Client: One residue stands out in this site: a phenylalanine on a strand, its aromatic ring open to a binder. What is the target, and what are we starting from?

Consultant: The target is an immunoglobulin V-set domain-containing protein from Amniota, and the sequence may be only one of its domains. The binder is a nanobody. Nothing here comes from a lab: structures and binding effects alike are a model's predictions.

Target sequence: MYELVCFPTLGLYTVNAVYGDTITMPCRLEVPDGLMFGKWKYEMPNGSPVFIAFRSSTKKNVQYDDVPEYKDRLSLSENYTLSIKNARISDEKRFVCMLVTEDDVFEEPTIVKVFSK

Starting nanobody: QVQLQESGGGLVQAGGSLRLSCAASGRTDSIKYMGWFRQAPGKEREFVATILLKIGYEYYTDSVKGRFTISRDNAKNTVYLQMNSLKPDDTAVYYCAASTVGSGSFVDEDDYDYWGQGTQVTVSS

In silico complex, binder last:
Amino acid sequence: MYELVCFPTLGLYTVNAVYGDTITMPCRLEVPDGLMFGKWKYEMPNGSPVFIAFRSSTKKNVQYDDVPEYKDRLSLSENYTLSIKNARISDEKRFVCMLVTEDDVFEEPTIVKVFSK
Amino acid sequence: QVQLQESGGGLVQAGGSLRLSCAASGRTDSIKYMGWFRQAPGKEREFVATILLKIGYEYYTDSVKGRFTISRDNAKNTVYLQMNSLKPDDTAVYYCAASTVGSGSFVDEDDYDYWGQGTQVTVSS
Repeated sequence: MYELVCFPTLGLYTVNAVYGDTITMPCRLEVPDGLMFGKWKYEMPNGSPVFIAFRSSTKKNVQYDDVPEYKDRLSLSENYTLSIKNARISDEKRFVCMLVTEDDVFEEPTIVKVFSK
Repeated sequence: QVQLQESGGGLVQAGGSLRLSCAASGRTDSIKYMGWFRQAPGKEREFVATILLKIGYEYYTDSVKGRFTISRDNAKNTVYLQMNSLKPDDTAVYYCAASTVGSGSFVDEDDYDYWGQGTQVTVSS
């Protein structure tokens, strides 16, 4: 049974990764009509967001925020799957996929667990 | 059609602040997002910030995060760029831009179909 902090009535999606491997987090949201862009963030323990990756709906532009912990480790796919190379214990965070339209913001959390070999 | 008019540029010492305004007129109900680009002498025009007018979502280039704030007043069809902690590197002509298409990356000039004339911002050391 998992300890869940934000959605106690819903099961949380967890991605299990082995230390040193690539963490792969699909964005499980259905792509809404009128999508403008998608982003990923993680949540600090105090609830504050740290944004780490952006991709426009046109796929022309992928940008990674200047977060030293994740420098050169991120890849954001055309379907908004986030990959983090070289998994570390410090990657055990609550990551959130965001898809944004003119009218709405849709969010889906993913919990990362990192295991030793 | 849409017309954009910038104001608020000027000369300021490093560490100072300026507030730019961009007033939209014409068919303003068709605008989905508005933003700011800037062009320093001899450089390509670069993205600064954008705001989605309906939901108020703000997006910034990394070099201005924490120093610049974009905001909107939908009743006046105006967006603002509050520029704090200004540096000499912020010296540029600042352009207001608007998109009526509603798609794209927000950071690409080609996503914006209406442009203002630009306002000069000069930051002295």

Both chains are numbered straight through from their first residue, without antibody numbering. The phenylalanine is the target's Phe37. In the starting model, the binder's Tyr57 and Phe106 both pack against it. Nearby, the binder's Lys32 and Lys54 form salt bridges with the target's Glu102 and Asp103.

Client: The first variant has three replacements: Tyr33 to Ser in the first binding loop, and Ser105 to Tyr and Phe106 to Leu in the third. How does it compare with the starting template?

Consultant: It is predicted to weaken binding, so the template stays. Tyr33 packs on the target's Met36, and Phe106 on Phe37 and Phe54, while Ser105 makes only light contact. The model gives no trustworthy placement for the variant, so its new contacts can't be read. Losing two aromatic rings beside a greasy surface may matter, but the three changes can't be separated.

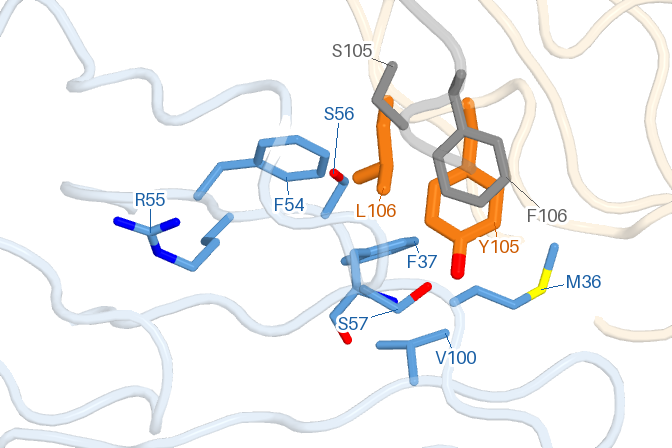
Ser105 to Tyr and Phe106 to Leu, laid onto the earlier design's pose near the target's Phe37 and Phe54, with old side chains gray, new ones orange and target residues blue. Here and below, any dashes link polar atoms that lie close in one sampled model; some don't hold up in repeat predictions, and the text doesn't count them.

Client: The next variant changes the second loop: Lys54 to Asn, Tyr57 to Leu and Tyr59 to Arg. What happens?

Consultant: By the score it is inferior to the template, which is unchanged. Lys54 pairs with the target's Asp103, Tyr57 packs on Phe37 and hydrogen-bonds to Lys39, and Tyr59 packs on Phe54 and hydrogen-bonds to Gln63. Again the modelled pose is too uncertain to show what replaces these contacts. Asparagine can't supply lysine's positive charge, which is one plausible cost among three.

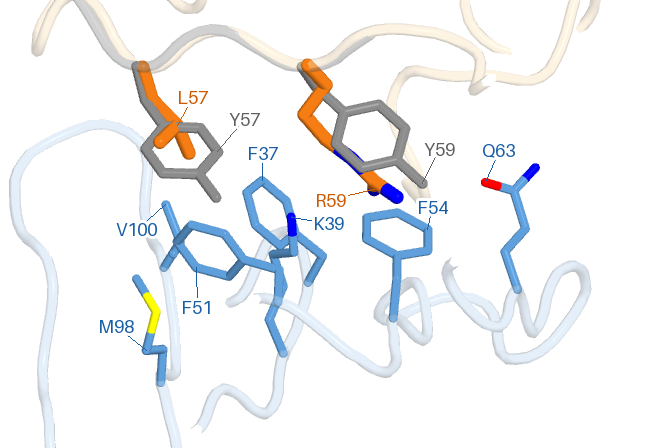
Tyr57 to Leu and Tyr59 to Arg, laid onto the earlier design's pose near the target's Phe37, Lys39, Phe54 and Gln63.

Client: What about a single replacement in the third loop, Val107 to Asn?

Consultant: This one is predicted to strengthen binding, and Asn107 joins the template. Valine only grazes the target's Asn61 and Gln63; asparagine hydrogen-bonds to Asn61. The binder's Ser105 also gains a hydrogen bond to Ser56. The likely reason is polarity: an amide side chain suits polar neighbors better than a greasy one does.

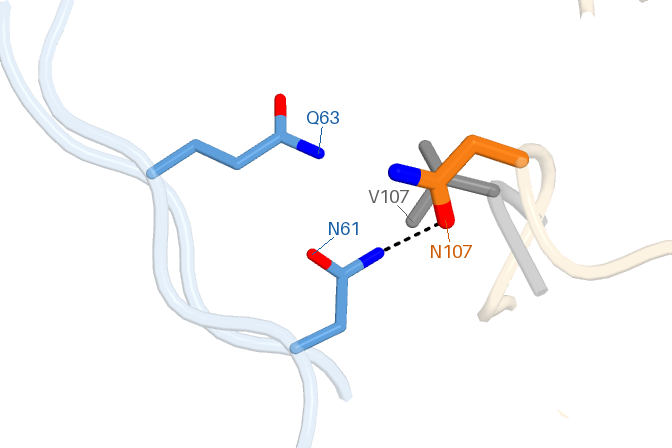
Val107 to Asn beside the target's Asn61 and Gln63.

Client: Now Tyr59 to Met alone, in the second loop. Tyr59 has both a packing contact and a hydrogen bond.

Consultant: The variant is superior by the score, and Met59 is carried forward. Tyrosine's packing on the target's Phe54 and its hydrogen bond to Gln63 give way to methionine packing on Phe37. Elsewhere, the binder's Tyr57 now packs on Met98, and a backbone hydrogen bond from Gly104 to Ser56 appears as the one from Ser105 goes. A nonpolar side chain against Phe37 probably outweighs the lost polar contact.

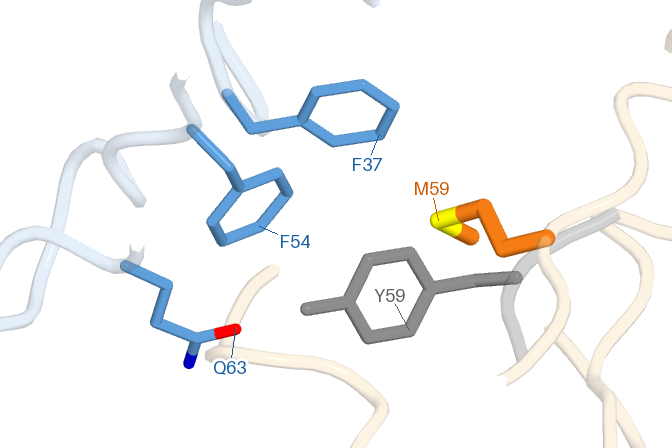
Tyr59 to Met near the target's Phe37, Phe54 and Gln63.

Client: The next variant combines Lys32 to Arg in the first loop with Gly102 to Pro and Ser105 to Gly in the third. Where does that leave us?

Consultant: With a new template: all three replacements are kept, since together they are expected to help. Arg32 keeps both the packing and the salt bridge that lysine makes with the target's Glu102. Pro102 packs on Glu102, where glycine only brushes Met36. Gly105 gives up serine's hydrogen bond to Gln63 for light touches, and Ser103 loses one to Thr58. The added contact from proline is a possible reason, but nothing isolates it.

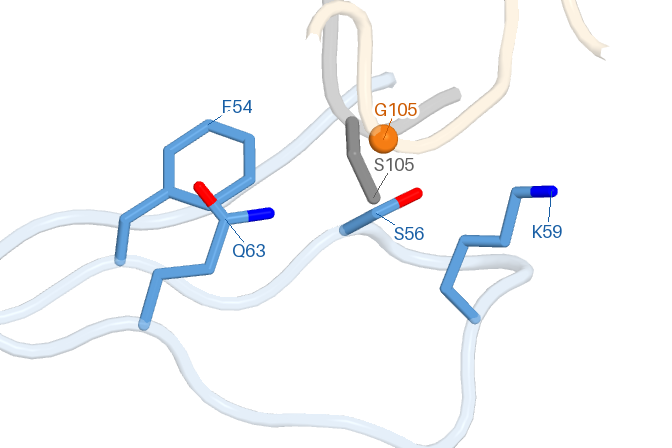
Ser105 to Gly near the target's Phe54, Ser56, Lys59 and Gln63.

Client: Consider Met59 back to Tyr, together with Ser103 to Arg and Asp108 to Glu in the third loop.

Consultant: That variant is predicted to impair binding severely, so the template holds. Tyr59 recovers its packing on the target's Phe54 and its hydrogen bond to Gln63, but loses methionine's contact with Phe37. Arg103 touches Met36 only lightly. Asp108 has a salt bridge with Lys59, whereas Glu108 merely packs there. Glutamate has the same charge but is longer, so it may fit less well; the blame can't be divided.

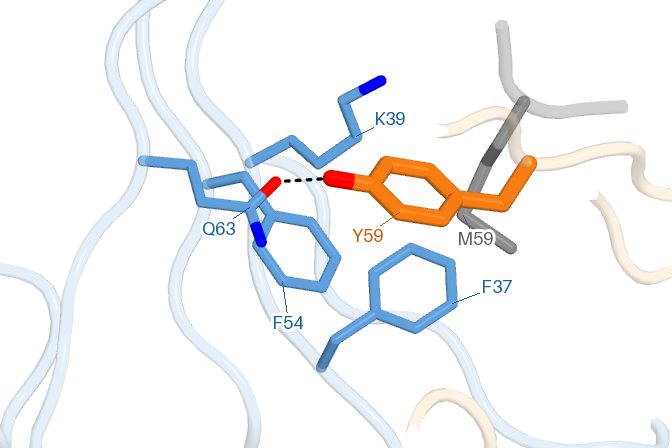
Met59 to Tyr near the target's Phe37, Lys39, Phe54 and Gln63.

Client: And Phe106 to Tyr, on its own? It keeps the aromatic ring.

Consultant: It is inferior by the score, and Phe106 stays. Phenylalanine packs on the target's Met36, Phe37 and Phe54; tyrosine keeps the two phenylalanines but drops Met36. Meanwhile, the binder's Tyr33, Lys54 and Ile55 gain packing on Met36, Asp103 and Asp104. The contacts therefore don't clearly explain the loss.

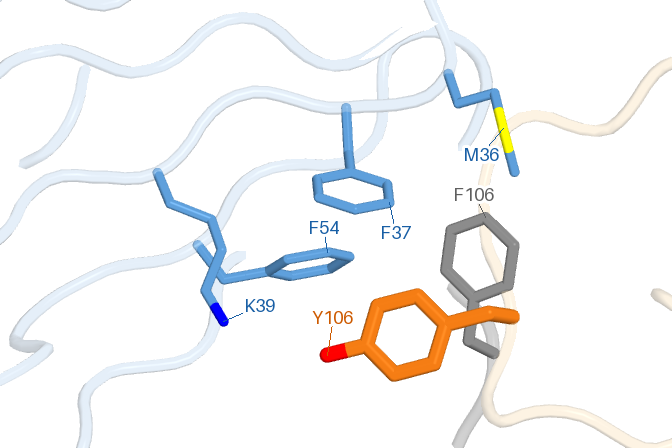
Phe106 to Tyr near the target's Met36, Phe37, Lys39 and Phe54.

Client: The next variant puts a side chain where there is none: Gly104 to Glu, in the third loop.

Consultant: Binding is predicted to weaken greatly, and the template keeps its glycine. Gly104 makes backbone hydrogen bonds to the target's Ser56 and Thr58. Glu104 has one to Ser57 instead, while its side chain packs on Gly34 and Thr58. The same three packing gains from Tyr33, Lys54 and Ile55 appear here too, without rescuing it. Size is the simplest inference: there seems to be little room for a side chain.

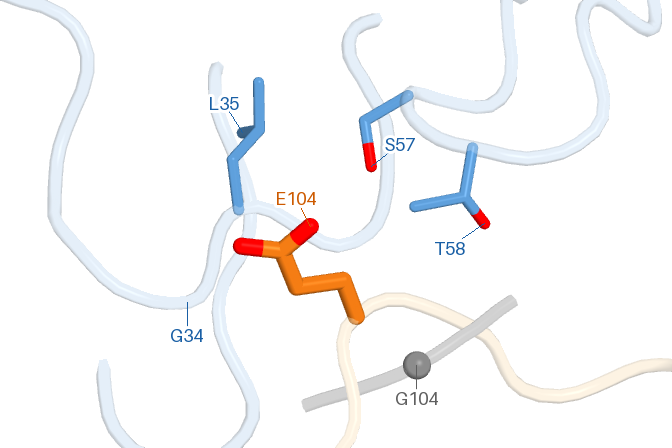
Gly104 to Glu, with the old binder laid onto the new pose, near the target's Gly34, Ser57 and Thr58.

Client: What if Gly104 becomes Asn, alongside Gly105 to Val and Tyr57 to Leu?

Consultant: This is far inferior by the score, and none of it is kept. Asn104 packs on the target's Met36 and retains the backbone bond to Ser56, but not the one to Thr58. Val105 packs on Lys59, and Leu57 holds Phe37 while exchanging Met98 for Val100. Added bulk at position 104 is again a reasonable suspect, though the other two replacements may contribute.

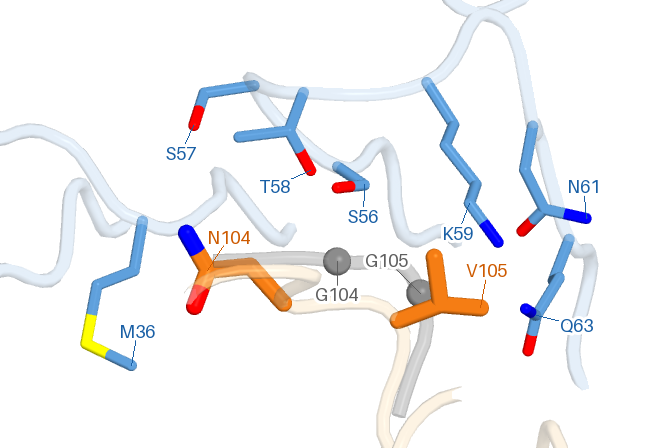
Gly104 to Asn and Gly105 to Val near the target's Met36, Ser56, Thr58 and Lys59.

Client: The next variant has Arg32 to Leu in the first loop, with Leu52 to Phe and Lys54 to Arg in the second.

Consultant: It is expected to hurt badly, so the template is unchanged. Arg32 and Lys54 form salt bridges with the target's Glu102 and Asp103, and Leu52 packs on Met36. The model can't place this variant reliably, so the new contacts are unknown. Leucine does remove the charge facing Glu102, a likely but unisolated cost.

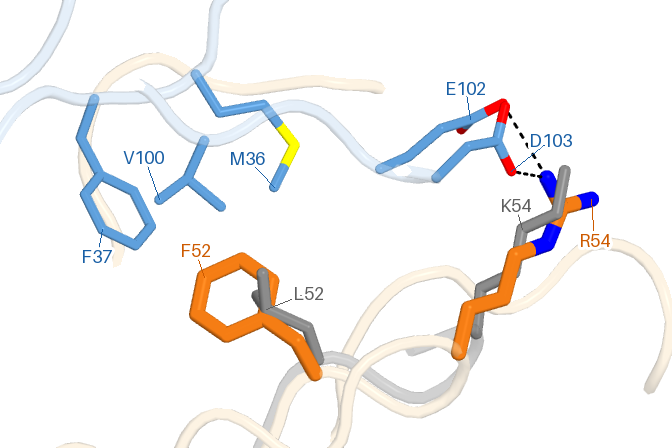
Leu52 to Phe and Lys54 to Arg near the target's Met36, Glu102 and Asp103.

Client: Gly104 again, this time to Asp and alone. It is shorter than glutamate.

Consultant: The predicted loss of binding is still large, and Gly104 remains. Asp104 packs on the target's Ser57 and Thr58, but glycine's backbone hydrogen bonds to Ser56 and Thr58 are gone. Even this smaller side chain fits the inference that the spot is tight.

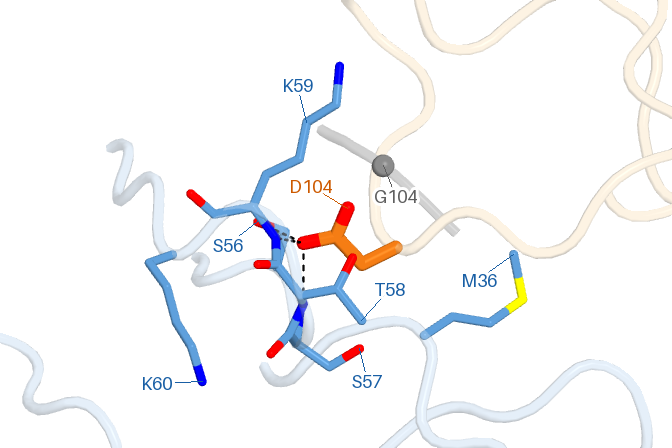
Gly104 to Asp near the target's Ser56, Ser57 and Thr58.

Client: Next come three replacements in the third loop: Ser103 to Arg, Phe106 to Thr and Asp110 to Glu.

Consultant: The combination is predicted to improve binding, and all three enter the template. That is surprising on contacts alone. Thr106 only grazes the target's Met36 and Phe37, where phenylalanine packs on both and on Phe54. Arg103 touches Met36 and Thr58 as lightly as serine does, and Glu110 barely reaches Lys59. Tyr33, Lys54 and Ile55 again gain packing, but they do so in losing variants too. The contacts don't explain the gain.

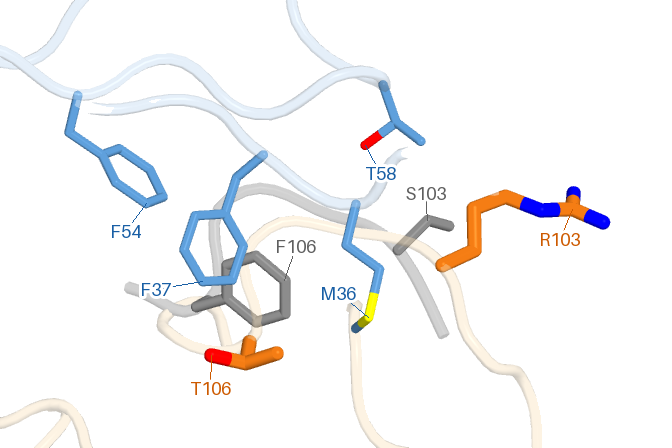
Ser103 to Arg and Phe106 to Thr near the target's Met36, Phe37, Phe54 and Thr58.

Client: Does Arg103 matter, then? This variant is Arg103 to Gly alone.

Consultant: It appears to, because glycine is predicted to weaken binding, and the arginine stays. The direct change is small: a light touch on the target's Thr58 disappears. Around it, Tyr57 loses packing on Val105, Pro102 loses Glu102, and Gly105 loses its backbone hydrogen bond to Ser56. Perhaps the loop sits less well without a large side chain here.

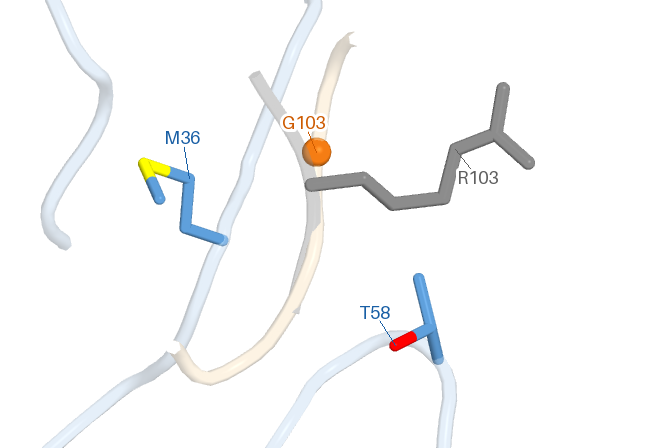
Arg103 to Gly near the target's Met36 and Thr58.

Client: And Pro102 to Phe, in the same loop, which adds an aromatic ring?

Consultant: By the score it is far inferior, so Pro102 stays. Phenylalanine packs on the target's Met36 instead of Glu102. The binder's Tyr33 loses its own packing on Met36, and Met59 loses Phe54. The bulky ring probably crowds out contacts already in place.

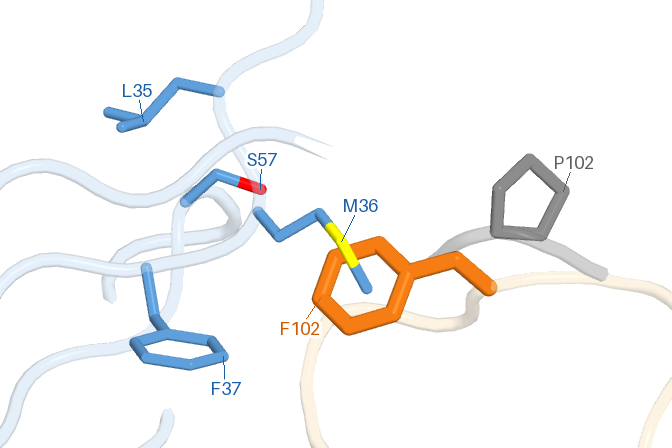
Pro102 to Phe, with the old binder laid onto the new pose, near the target's Met36, Phe37 and Ser57.

Client: The last variant is Asn107 to Gly. What does the side chain contribute?

Consultant: Apparently a good deal: the replacement is expected to hurt, and Asn107 is retained. In the template, asparagine packs on the target's Phe54 and hydrogen-bonds to Gln63. Glycine has no side chain to do either, and makes no steady contact.

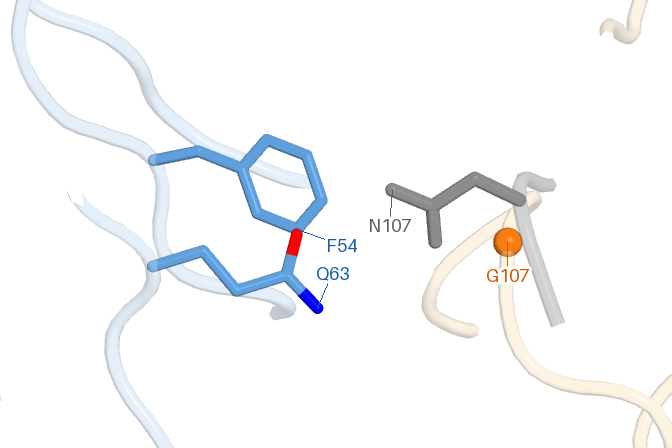
Asn107 to Gly near the target's Phe54 and Gln63.

Client: Which design finishes as the best?

Consultant: The template from the Ser103, Phe106 and Asp110 variant, which also carries Arg32, Met59, Pro102, Gly105 and Asn107. It is predicted to bind far better than the starting design.

Final nanobody: QVQLQESGGGLVQAGGSLRLSCAASGRTDSIRYMGWFRQAPGKEREFVATILLKIGYEMYTDSVKGRFTISRDNAKNTVYLQMNSLKPDDTAVYYCAASTVPRGGTNDEEDYDYWGQGTQVTVSS

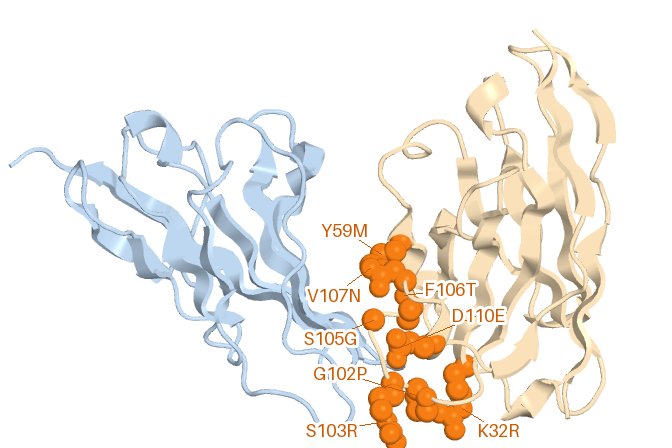
The whole final complex, with the target pale blue, the binder pale orange and the side chains that differ from the start shown as orange spheres.

Client: What does this target want from a binder?

Consultant: The predictions favor positive side chains at binder positions 32 and 54, facing the target's Glu102 and Asp103, though no variant tests either alone. Tyr33 and Leu52 cover Met36, and Tyr57 covers Phe37; their replacements fare poorly, but always in company. At 59, nonpolar methionine is favored over tyrosine against Phe37 and Phe54.

In the third loop, position 104 should stay glycine: Glu and Asp each fail alone, and Asn fails in a mixture. Position 107 wants asparagine, which is favored over both valine and glycine beside Gln63. Proline suits 102 better than bulky phenylalanine, and arginine suits 103 better than glycine. Asp108 pairs with Lys59, and its change to glutamate is tested only in a losing mixture.

Position 106 stays open: tyrosine is worse than phenylalanine, while threonine appears only within a winning combination. Above all, avoid bulk at 104 and 102, and don't judge a variant by its number of contacts, since several gain packing and are still predicted to bind worse.